Mutating a minibinder against a cupin domain-containing protein from Pinirhizobacter

The binder covered a surface made of short stretches of strand and several loops, including a proline-rich segment near the target's C-terminus. The target was a cupin domain-containing protein from Pinirhizobacter, and the binder was a 94-residue minibinder. All structures and binding effects described here were predicted by a model and should not be taken as experimental results.

Target sequence: MKKIAGKGALLMAVTCAACGAAGPAMAGTIDIVRKPLLSASLAAGTRVGRVEVKEITLAEGQPTGRHQHPAPVICYVVKGTILFQVEGQPAGEYPAGSAIFEPANTVIEHFDPVGGPATFVANYLLEEEDQPLIQMLPPGGT

Starting binder sequence: SSKGAVNLEFTDDPAVNARRRARMVELLRYYSPRQRFNMARFMYDQLPDESFRFFTQVLAAHHPFSDPELQRTTERFARGEISADEFAAFLQSR

Folding the sequences together gives this model.
Amino acid sequence: MKKIAGKGALLMAVTCAACGAAGPAMAGTIDIVRKPLLSASLAAGTRVGRVEVKEITLAEGQPTGRHQHPAPVICYVVKGTILFQVEGQPAGEYPAGSAIFEPANTVIEHFDPVGGPATFVANYLLEEEDQPLIQMLPPGGT
Amino acid sequence: SSKGAVNLEFTDDPAVNARRRARMVELLRYYSPRQRFNMARFMYDQLPDESFRFFTQVLAAHHPFSDPELQRTTERFARGEISADEFAAFLQSR
């Protein structure tokens, strides 16, 4: 993360001179930066009529349990690190600044904070109905 | 596999609710009391209030917590005596 008032401003330093932006434009000019975080396909025929967004904090040692979501969920990790694993796939760690895609009706083996608490924003892509966002399963055997 | 997934949605159909309740009772046997507590905190974020109450009714009746204050407060929410937001605030304070 090179964001920071200090970072963006500091890098520049000023300088200068030989490098070109001695003028105010260089010190104050910042181009739009686009960082791709996630690109995911939704199942064919998926209809989205409503989006629900929640900011969720998981305490240290608070796993979510083995579960699945009836709707697709797109998450962005705000703070901490999440261990995320879809059934049948390798687990991965997703630190702050990462995006996670939880496909609809797909077993999630892990969505857990690691190394301390974690905060994430969850975006539920719903059909127009009010319904539970989650279905739970028993713990896996391995 | 989604085999064995338990739908936590409360419905207008009593027969569906009875079946889902029975499956929730069995599902929760696989979790420790600490895990059930953590699940309750997470279900507040995942379920509409009526389905969160439905889940909590199963906890209160079939998987009671040993801590008396936690169990009493869980029962109050299950009976509709406090709101989901009040119950969630209590859970976060523990």

In the starting model, the binder's N-terminal loop ran beside target P132 to L137, with a backbone-to-backbone hydrogen bond between binder V6 and target M136. Binder L27 and Y30 in helix 1, together with Y31 just beyond it, covered target M136 to P139. Helix 2, from binder N38 to Q46, lay across target I56, Q62, T64, Y124, I134 and M136. Each design was made from the running best and compared with it.

For the S1N variant, predicted affinity stayed level with the starting design. The serine at the binder's N-terminus had grazed target L137, and the asparagine grazed target N105 instead. Exchanging small polar residues at a chain end that hardly met the target seemed to matter little, and the mutation was not kept.

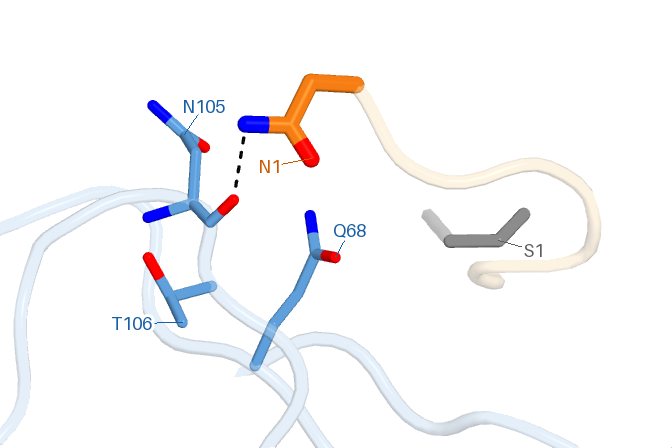
Binder mutation S1N near target Q68, N105 and T106, with the old binder laid onto the new pose, the old side chain in gray, the new one in orange and target residues in blue. Only one of the repeated predictions is pictured each time, with dashes for its possible hydrogen bonds; the text counts only contacts that most of the models share.

The predicted change in binding for N38D with L47A was a decrease. Binder N38 in helix 2 had rested against target Q62, while L47, just past the helix, had only brushed target I134. The model could not place the variant reliably, so its contacts were unknown. A new negative charge at the interface or the loss of leucine's bulk might have been responsible, and both mutations were dropped.

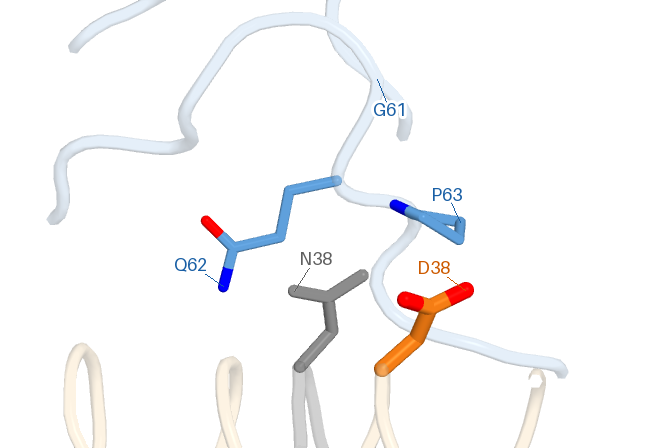
Binder mutation N38D with target G61, Q62 and P63.

Next, A5L and L47F were examined together. Predicted binding was greatly diminished. Binder A5 in the N-terminal loop had sat against target L137, and L47 had been at the fringe of target I134. The variant's position on the target was uncertain. Both mutations added bulk, so crowding was plausible, but it could not be assigned to either site. The starting design remained the running best.

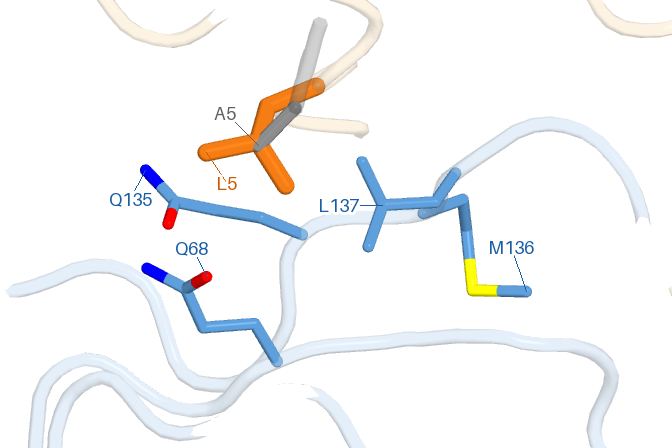
Binder mutation A5L with target Q68, Q135, M136 and L137.

For the Y30L variant, predicted affinity rose sharply. Leucine at this helix 1 position lay against target P138 and P139, just as tyrosine had. Elsewhere, binder Y31 gained contact with target P138 and binder N7 with target P132. Proline rings offer a compact nonpolar surface, and the smaller leucine may have covered it while letting neighboring residues settle closer. Y30L was carried forward as the running best.

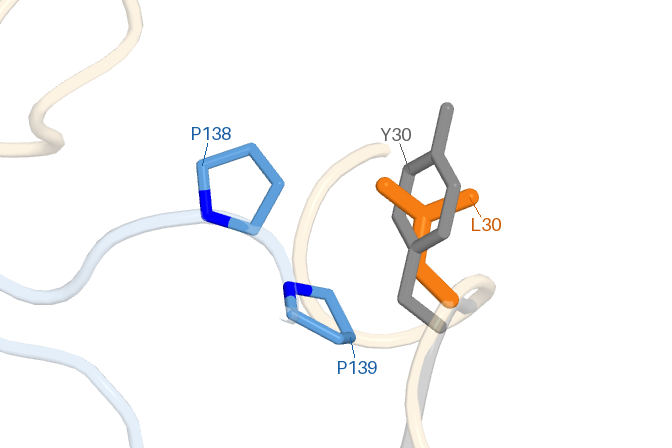
Binder mutation Y30L with target P138 and P139.

The pair L27T and F42Y gave a large decrease in predicted binding. Binder L27 had spanned target M136, L137 and P138, and binder F42 in the running best lay against target L58, T64 and I134. No dependable arrangement of the complex emerged. Threonine was shorter and more polar than leucine, and tyrosine added a hydroxyl to a largely nonpolar contact, but this design alone could not separate their effects. Neither was kept.

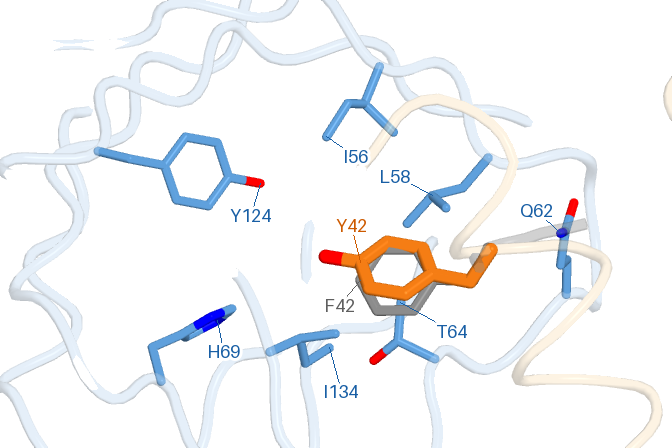
Binder mutation F42Y with target I56, L58, Q62, T64, H69, Y124 and I134.

V6H and Q46V were then examined together, and predicted binding was much weakened. Binder V6 had paired its backbone with that of target M136. Binder Q46 had hydrogen-bonded to target Y124 while leaning on I134. The model gave no trustworthy placement for the variant. A valine side chain could not have made glutamine's hydrogen bond, and histidine might have disturbed the backbone pairing, so either could have contributed. Both were discarded.

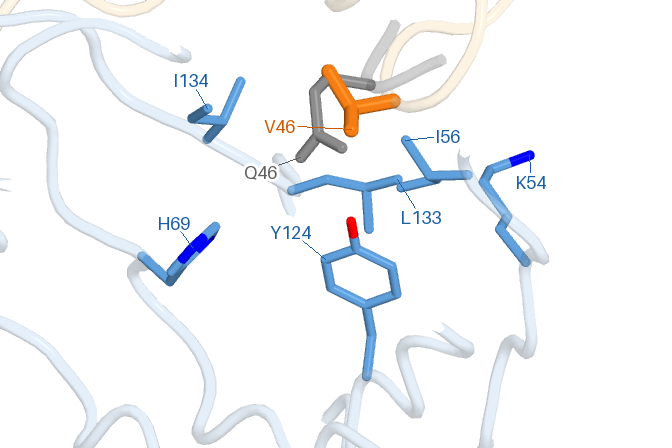
Binder mutation Q46V with target K54, I56, H69, Y124, L133 and I134.

For the M39R variant, predicted affinity fell. Methionine in helix 2 had lain against target M136. Arginine kept that contact, reached target G65 and hydrogen-bonded to the backbone of target T64 and R66. Binder Y31 and F55 also came against target M136, while binder E9 lost target P132. The added hydrogen bonds thus brought no net benefit, perhaps because they did not repay the cost of taking a charged group out of water beside a nonpolar patch. M39 was retained.

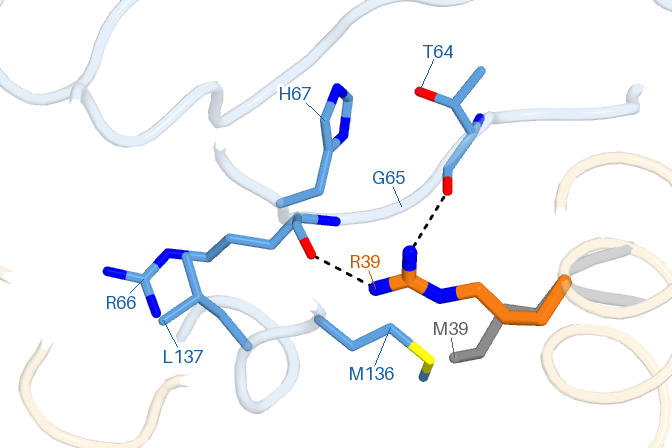
Binder mutation M39R with target T64, G65, R66, H67, M136 and L137.

The computed change in binding for D45S with L47I was negligible. Like the aspartate in the running best, serine at binder position 45 touched target I56 and hydrogen-bonded to target K54 through its own backbone, a bond that needed no particular side chain. Isoleucine at binder position 47 stayed as marginal to target I134 as leucine had been. The running best was unchanged.

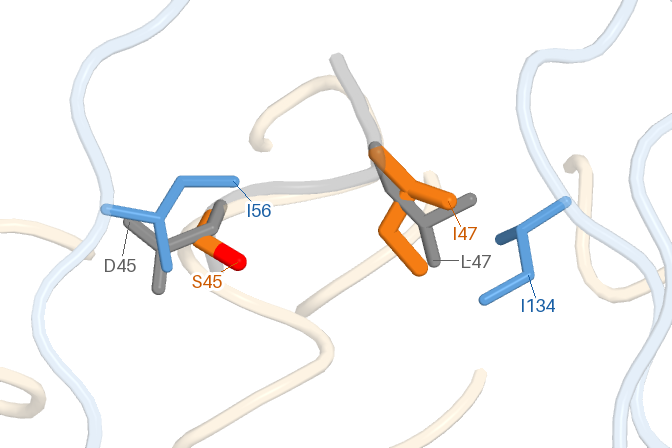
Binder mutations D45S and L47I with target I56 and I134.

F42L was examined with D45I. Predicted binding was strongly diminished. Binder F42 had contacted target L58, T64 and I134, whereas leucine kept only T64 of these and picked up M136. Binder I45 preserved the contact with target I56 and the backbone bond to K54. Binder Q46 gained a backbone bond to target K54, but binder N38 lost target Q62 and binder M43 lost target I134. This suggested that helix 2 sat differently without the aromatic ring, although D45I could have shared the blame. Neither mutation was kept.

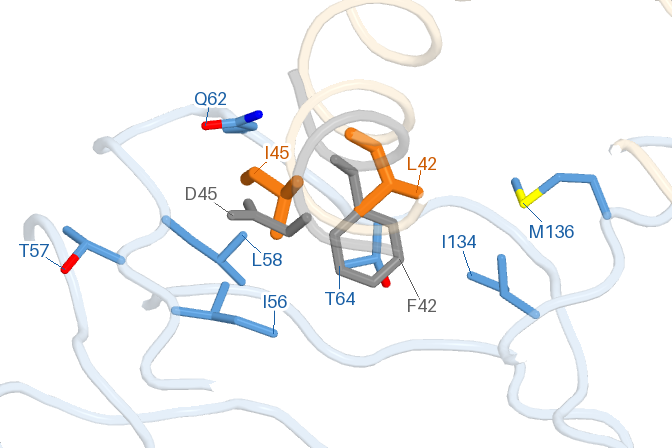
Binder mutations F42L and D45I with target I56, T57, L58, Q62, T64, I134 and M136.

For the V6I variant, predicted affinity was about the same as for the running best. The backbone pairing with target M136 persisted. Valine and isoleucine are both beta-branched and suit an extended chain, which probably made them interchangeable here. V6 stayed in place.

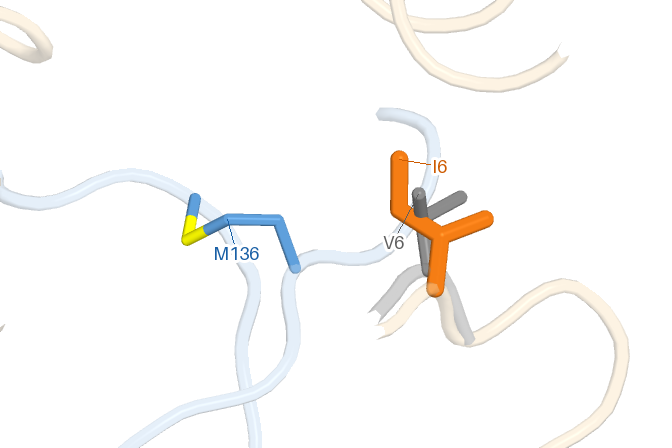
Binder mutation V6I with target M136.

The predicted effect of F42Q was a large loss of binding. Phenylalanine's contacts with target L58, T64 and I134 had no clear successor, because the model could not settle the variant on the target. As a single mutation, this tied the loss to binder position 42. A flexible polar amide was probably a poor substitute for a broad ring between nonpolar side chains, and F42 was retained.

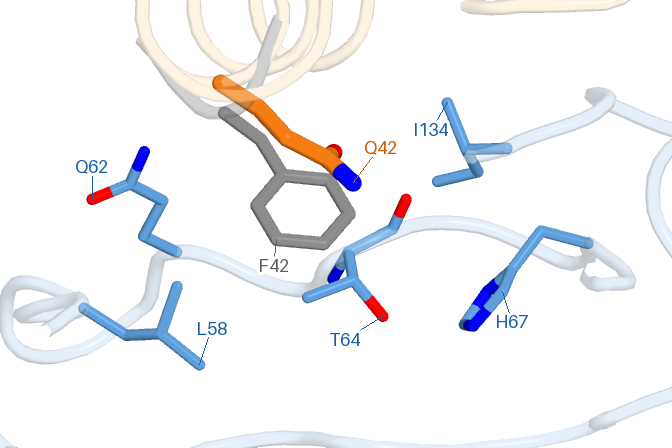
Binder mutation F42Q with target L58, Q62, T64, H67 and I134.

M43L and D45Y were examined next. Predicted binding was enhanced. Leucine at binder position 43 took over methionine's contacts with target I134 and M136, and tyrosine at 45 kept the backbone bond to target K54 and the contact with I56. The unchanged partners did not explain the gain. Leucine's lower flexibility or tyrosine's broader cover of I56 might have helped, but neither mutation was tested alone. Both joined Y30L in the running best.

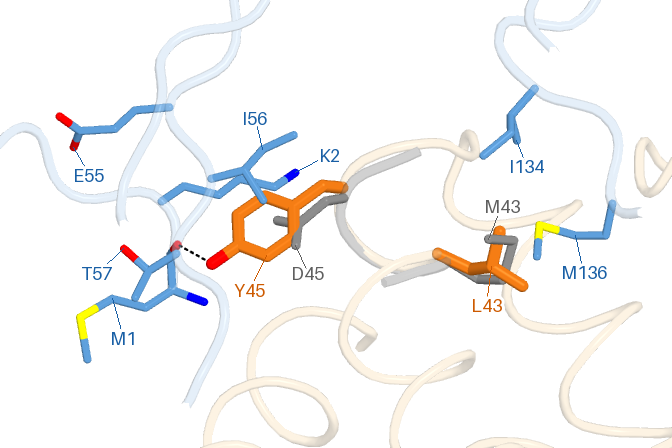
Binder mutations D45Y and M43L with target M1, K2, E55, I56, T57, I134 and M136.

For S1N on this new background, predicted affinity stayed level. The backbone of binder S1 had been hydrogen-bonded to target E87. Asparagine instead lay against target N105, and binder S2 gained a hydrogen bond to target Q68. The terminus appeared able to trade polar partners with little consequence, and the mutation was not adopted.

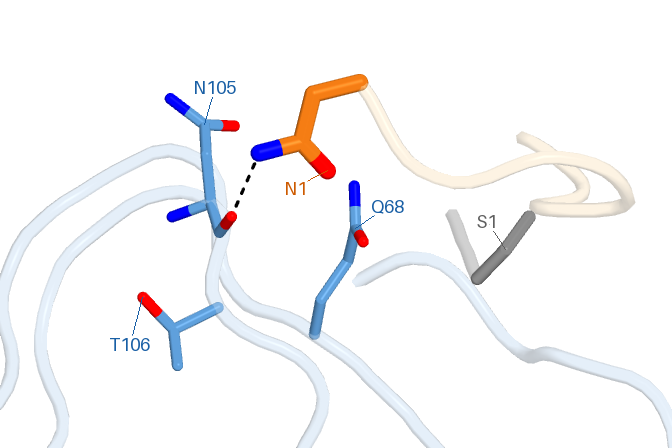
Binder mutation S1N near target Q68, N105 and T106, with the old binder laid onto the new pose.

The computed change in binding for L27W was a steep decrease. Leucine had fitted against target M136, L137 and P138. Tryptophan still touched M136 and P138 and hydrogen-bonded to the backbone of L137. However, binder A5 lost target L137, binder Y31 lost target P138 and binder M39 lost target M136, while binder N38 gained target P63. The large indole seemed to wedge its neighbors away from the target, so L27 was kept.

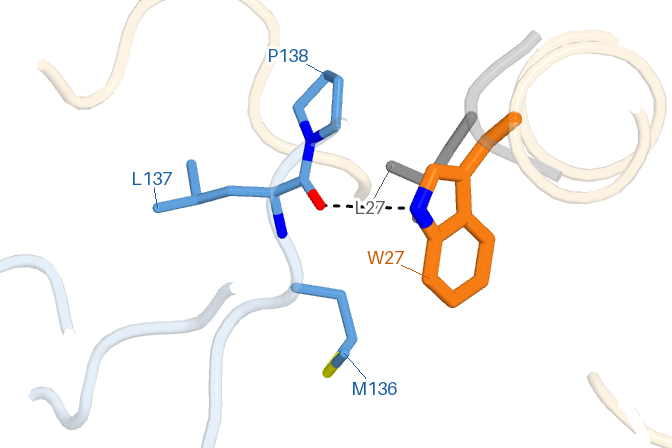
Binder mutation L27W with target M136, L137 and P138.

E9N was examined together with F42Y. Predicted binding was essentially unaffected. Binder position 9 stayed against target P132 without its charge. F42 in this running best touched target T64, H67 and I134, and tyrosine touched I56, L58, T64 and I134. The site therefore seemed to accept another aromatic ring. That made L27T the likelier cause of the earlier loss with F42Y, although the background and accompanying mutation differed. The running best stood.

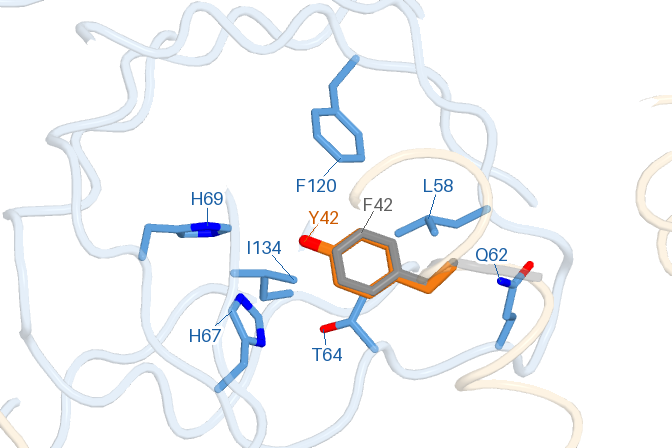
Binder mutation F42Y with target L58, Q62, T64, H67, H69, F120 and I134.

For the N7E variant, predicted affinity rose. Asparagine in the binder's N-terminal loop had only skimmed target P132 and Q135, whereas the longer glutamate lay along Q135. Binder A5 gave up its own contact with target Q135, and binder S2 gained a hydrogen bond to target Q68. That bond had also appeared with S1N without benefit, so better reach toward Q135 was the more plausible explanation. No salt bridge was seen for the glutamate. N7E was carried forward.

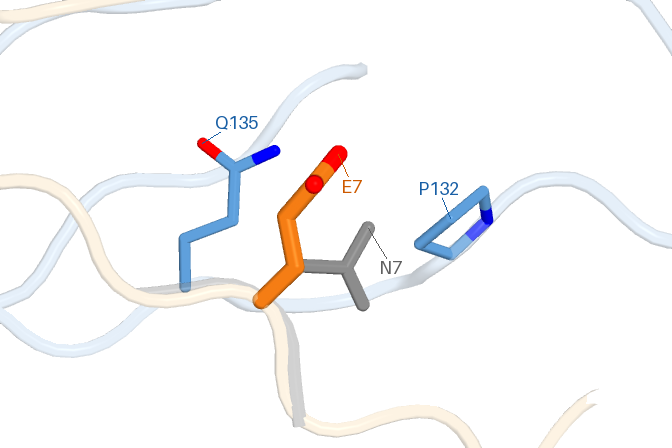
Binder mutation N7E with target P132 and Q135.

Y45H produced no appreciable change in predicted binding. Binder Y45 had by then also formed a hydrogen bond to the backbone of target T57. Histidine lost it but kept the contact with target I56 and the backbone bond to K54. The bond to T57 thus appeared dispensable, with a smaller ring serving about as well. Y45 remained.

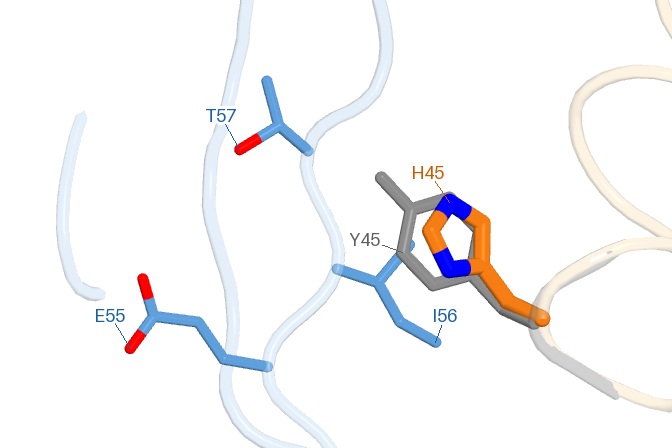
Binder mutation Y45H with target E55, I56 and T57.

G4W and L47M were examined together, and predicted binding was diminished. Binder G4 had been in slight contact with target M136, L137 and P138. Tryptophan lay against P138, and binder L8 gained target M136, while methionine at binder position 47 remained peripheral to target I134. These contacts did not account for the loss. Giving up glycine's backbone freedom was one possible cause, but L47M could not be excluded, and neither was kept.

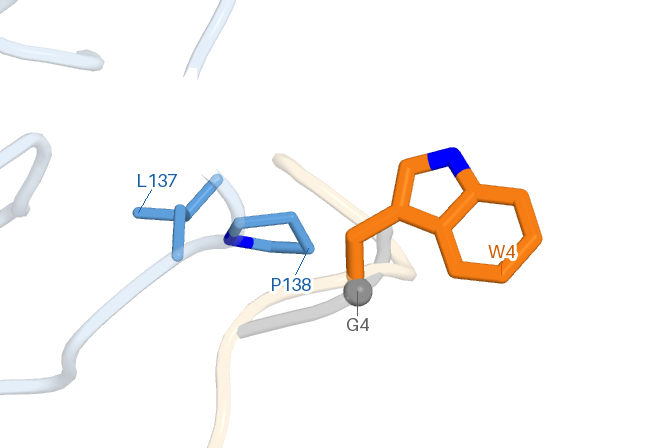
Binder mutation G4W with target L137 and P138.

The best design overall carried N7E, Y30L, M43L and D45Y. It was predicted to bind far better than the starting design, and its interface was modelled with confidence.

Final binder sequence: SSKGAVELEFTDDPAVNARRRARMVELLRLYSPRQRFNMARFLYYQLPDESFRFFTQVLAAHHPFSDPELQRTTERFARGEISADEFAAFLQSR

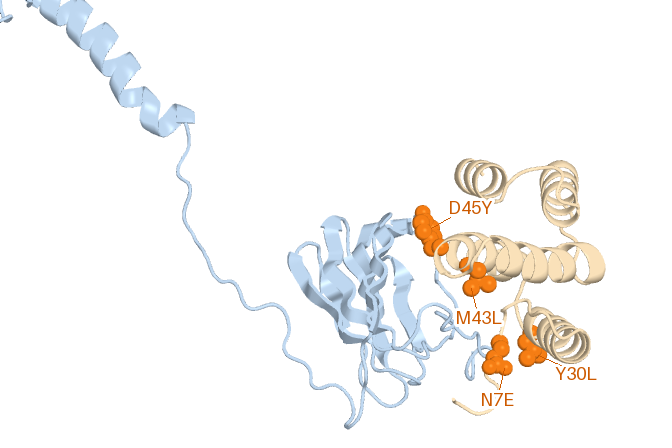
The whole final complex, with the target in pale blue, the binder in pale orange and the side chains that differ from the start as orange spheres.

The predictions favored a binder that covered the target's nonpolar stretch from I134 to P139 with closely fitted side chains. That meant leucine at binder positions 27 and 30 against target M136 to P139, methionine at 39 against target M136, and leucine at 43 against target I134 and M136. Binder position 42 favored an aromatic ring, phenylalanine or apparently tyrosine, against target T64 and I134. At binder position 45, tyrosine or histidine served against target I56, though the gain from tyrosine was never separated from M43L.

Around this core, the predictions favored glutamate at binder position 7 along target Q135, and valine or isoleucine at 6, pairing its backbone with target M136. The best design also kept hydrogen bonds from binder Y31 to the backbone of target L137 and from binder Q46 to target Y124, though their worth was not isolated. The clearest things to avoid were tryptophan at binder position 27, arginine at 39 and glutamine at 42. Paired mutations gave weaker warnings against threonine at 27, leucine at 42 and added bulk at 4 or 5. On this surface, an extra hydrogen bond did not make up for a side chain whose size or charge appeared to upset the nonpolar fit.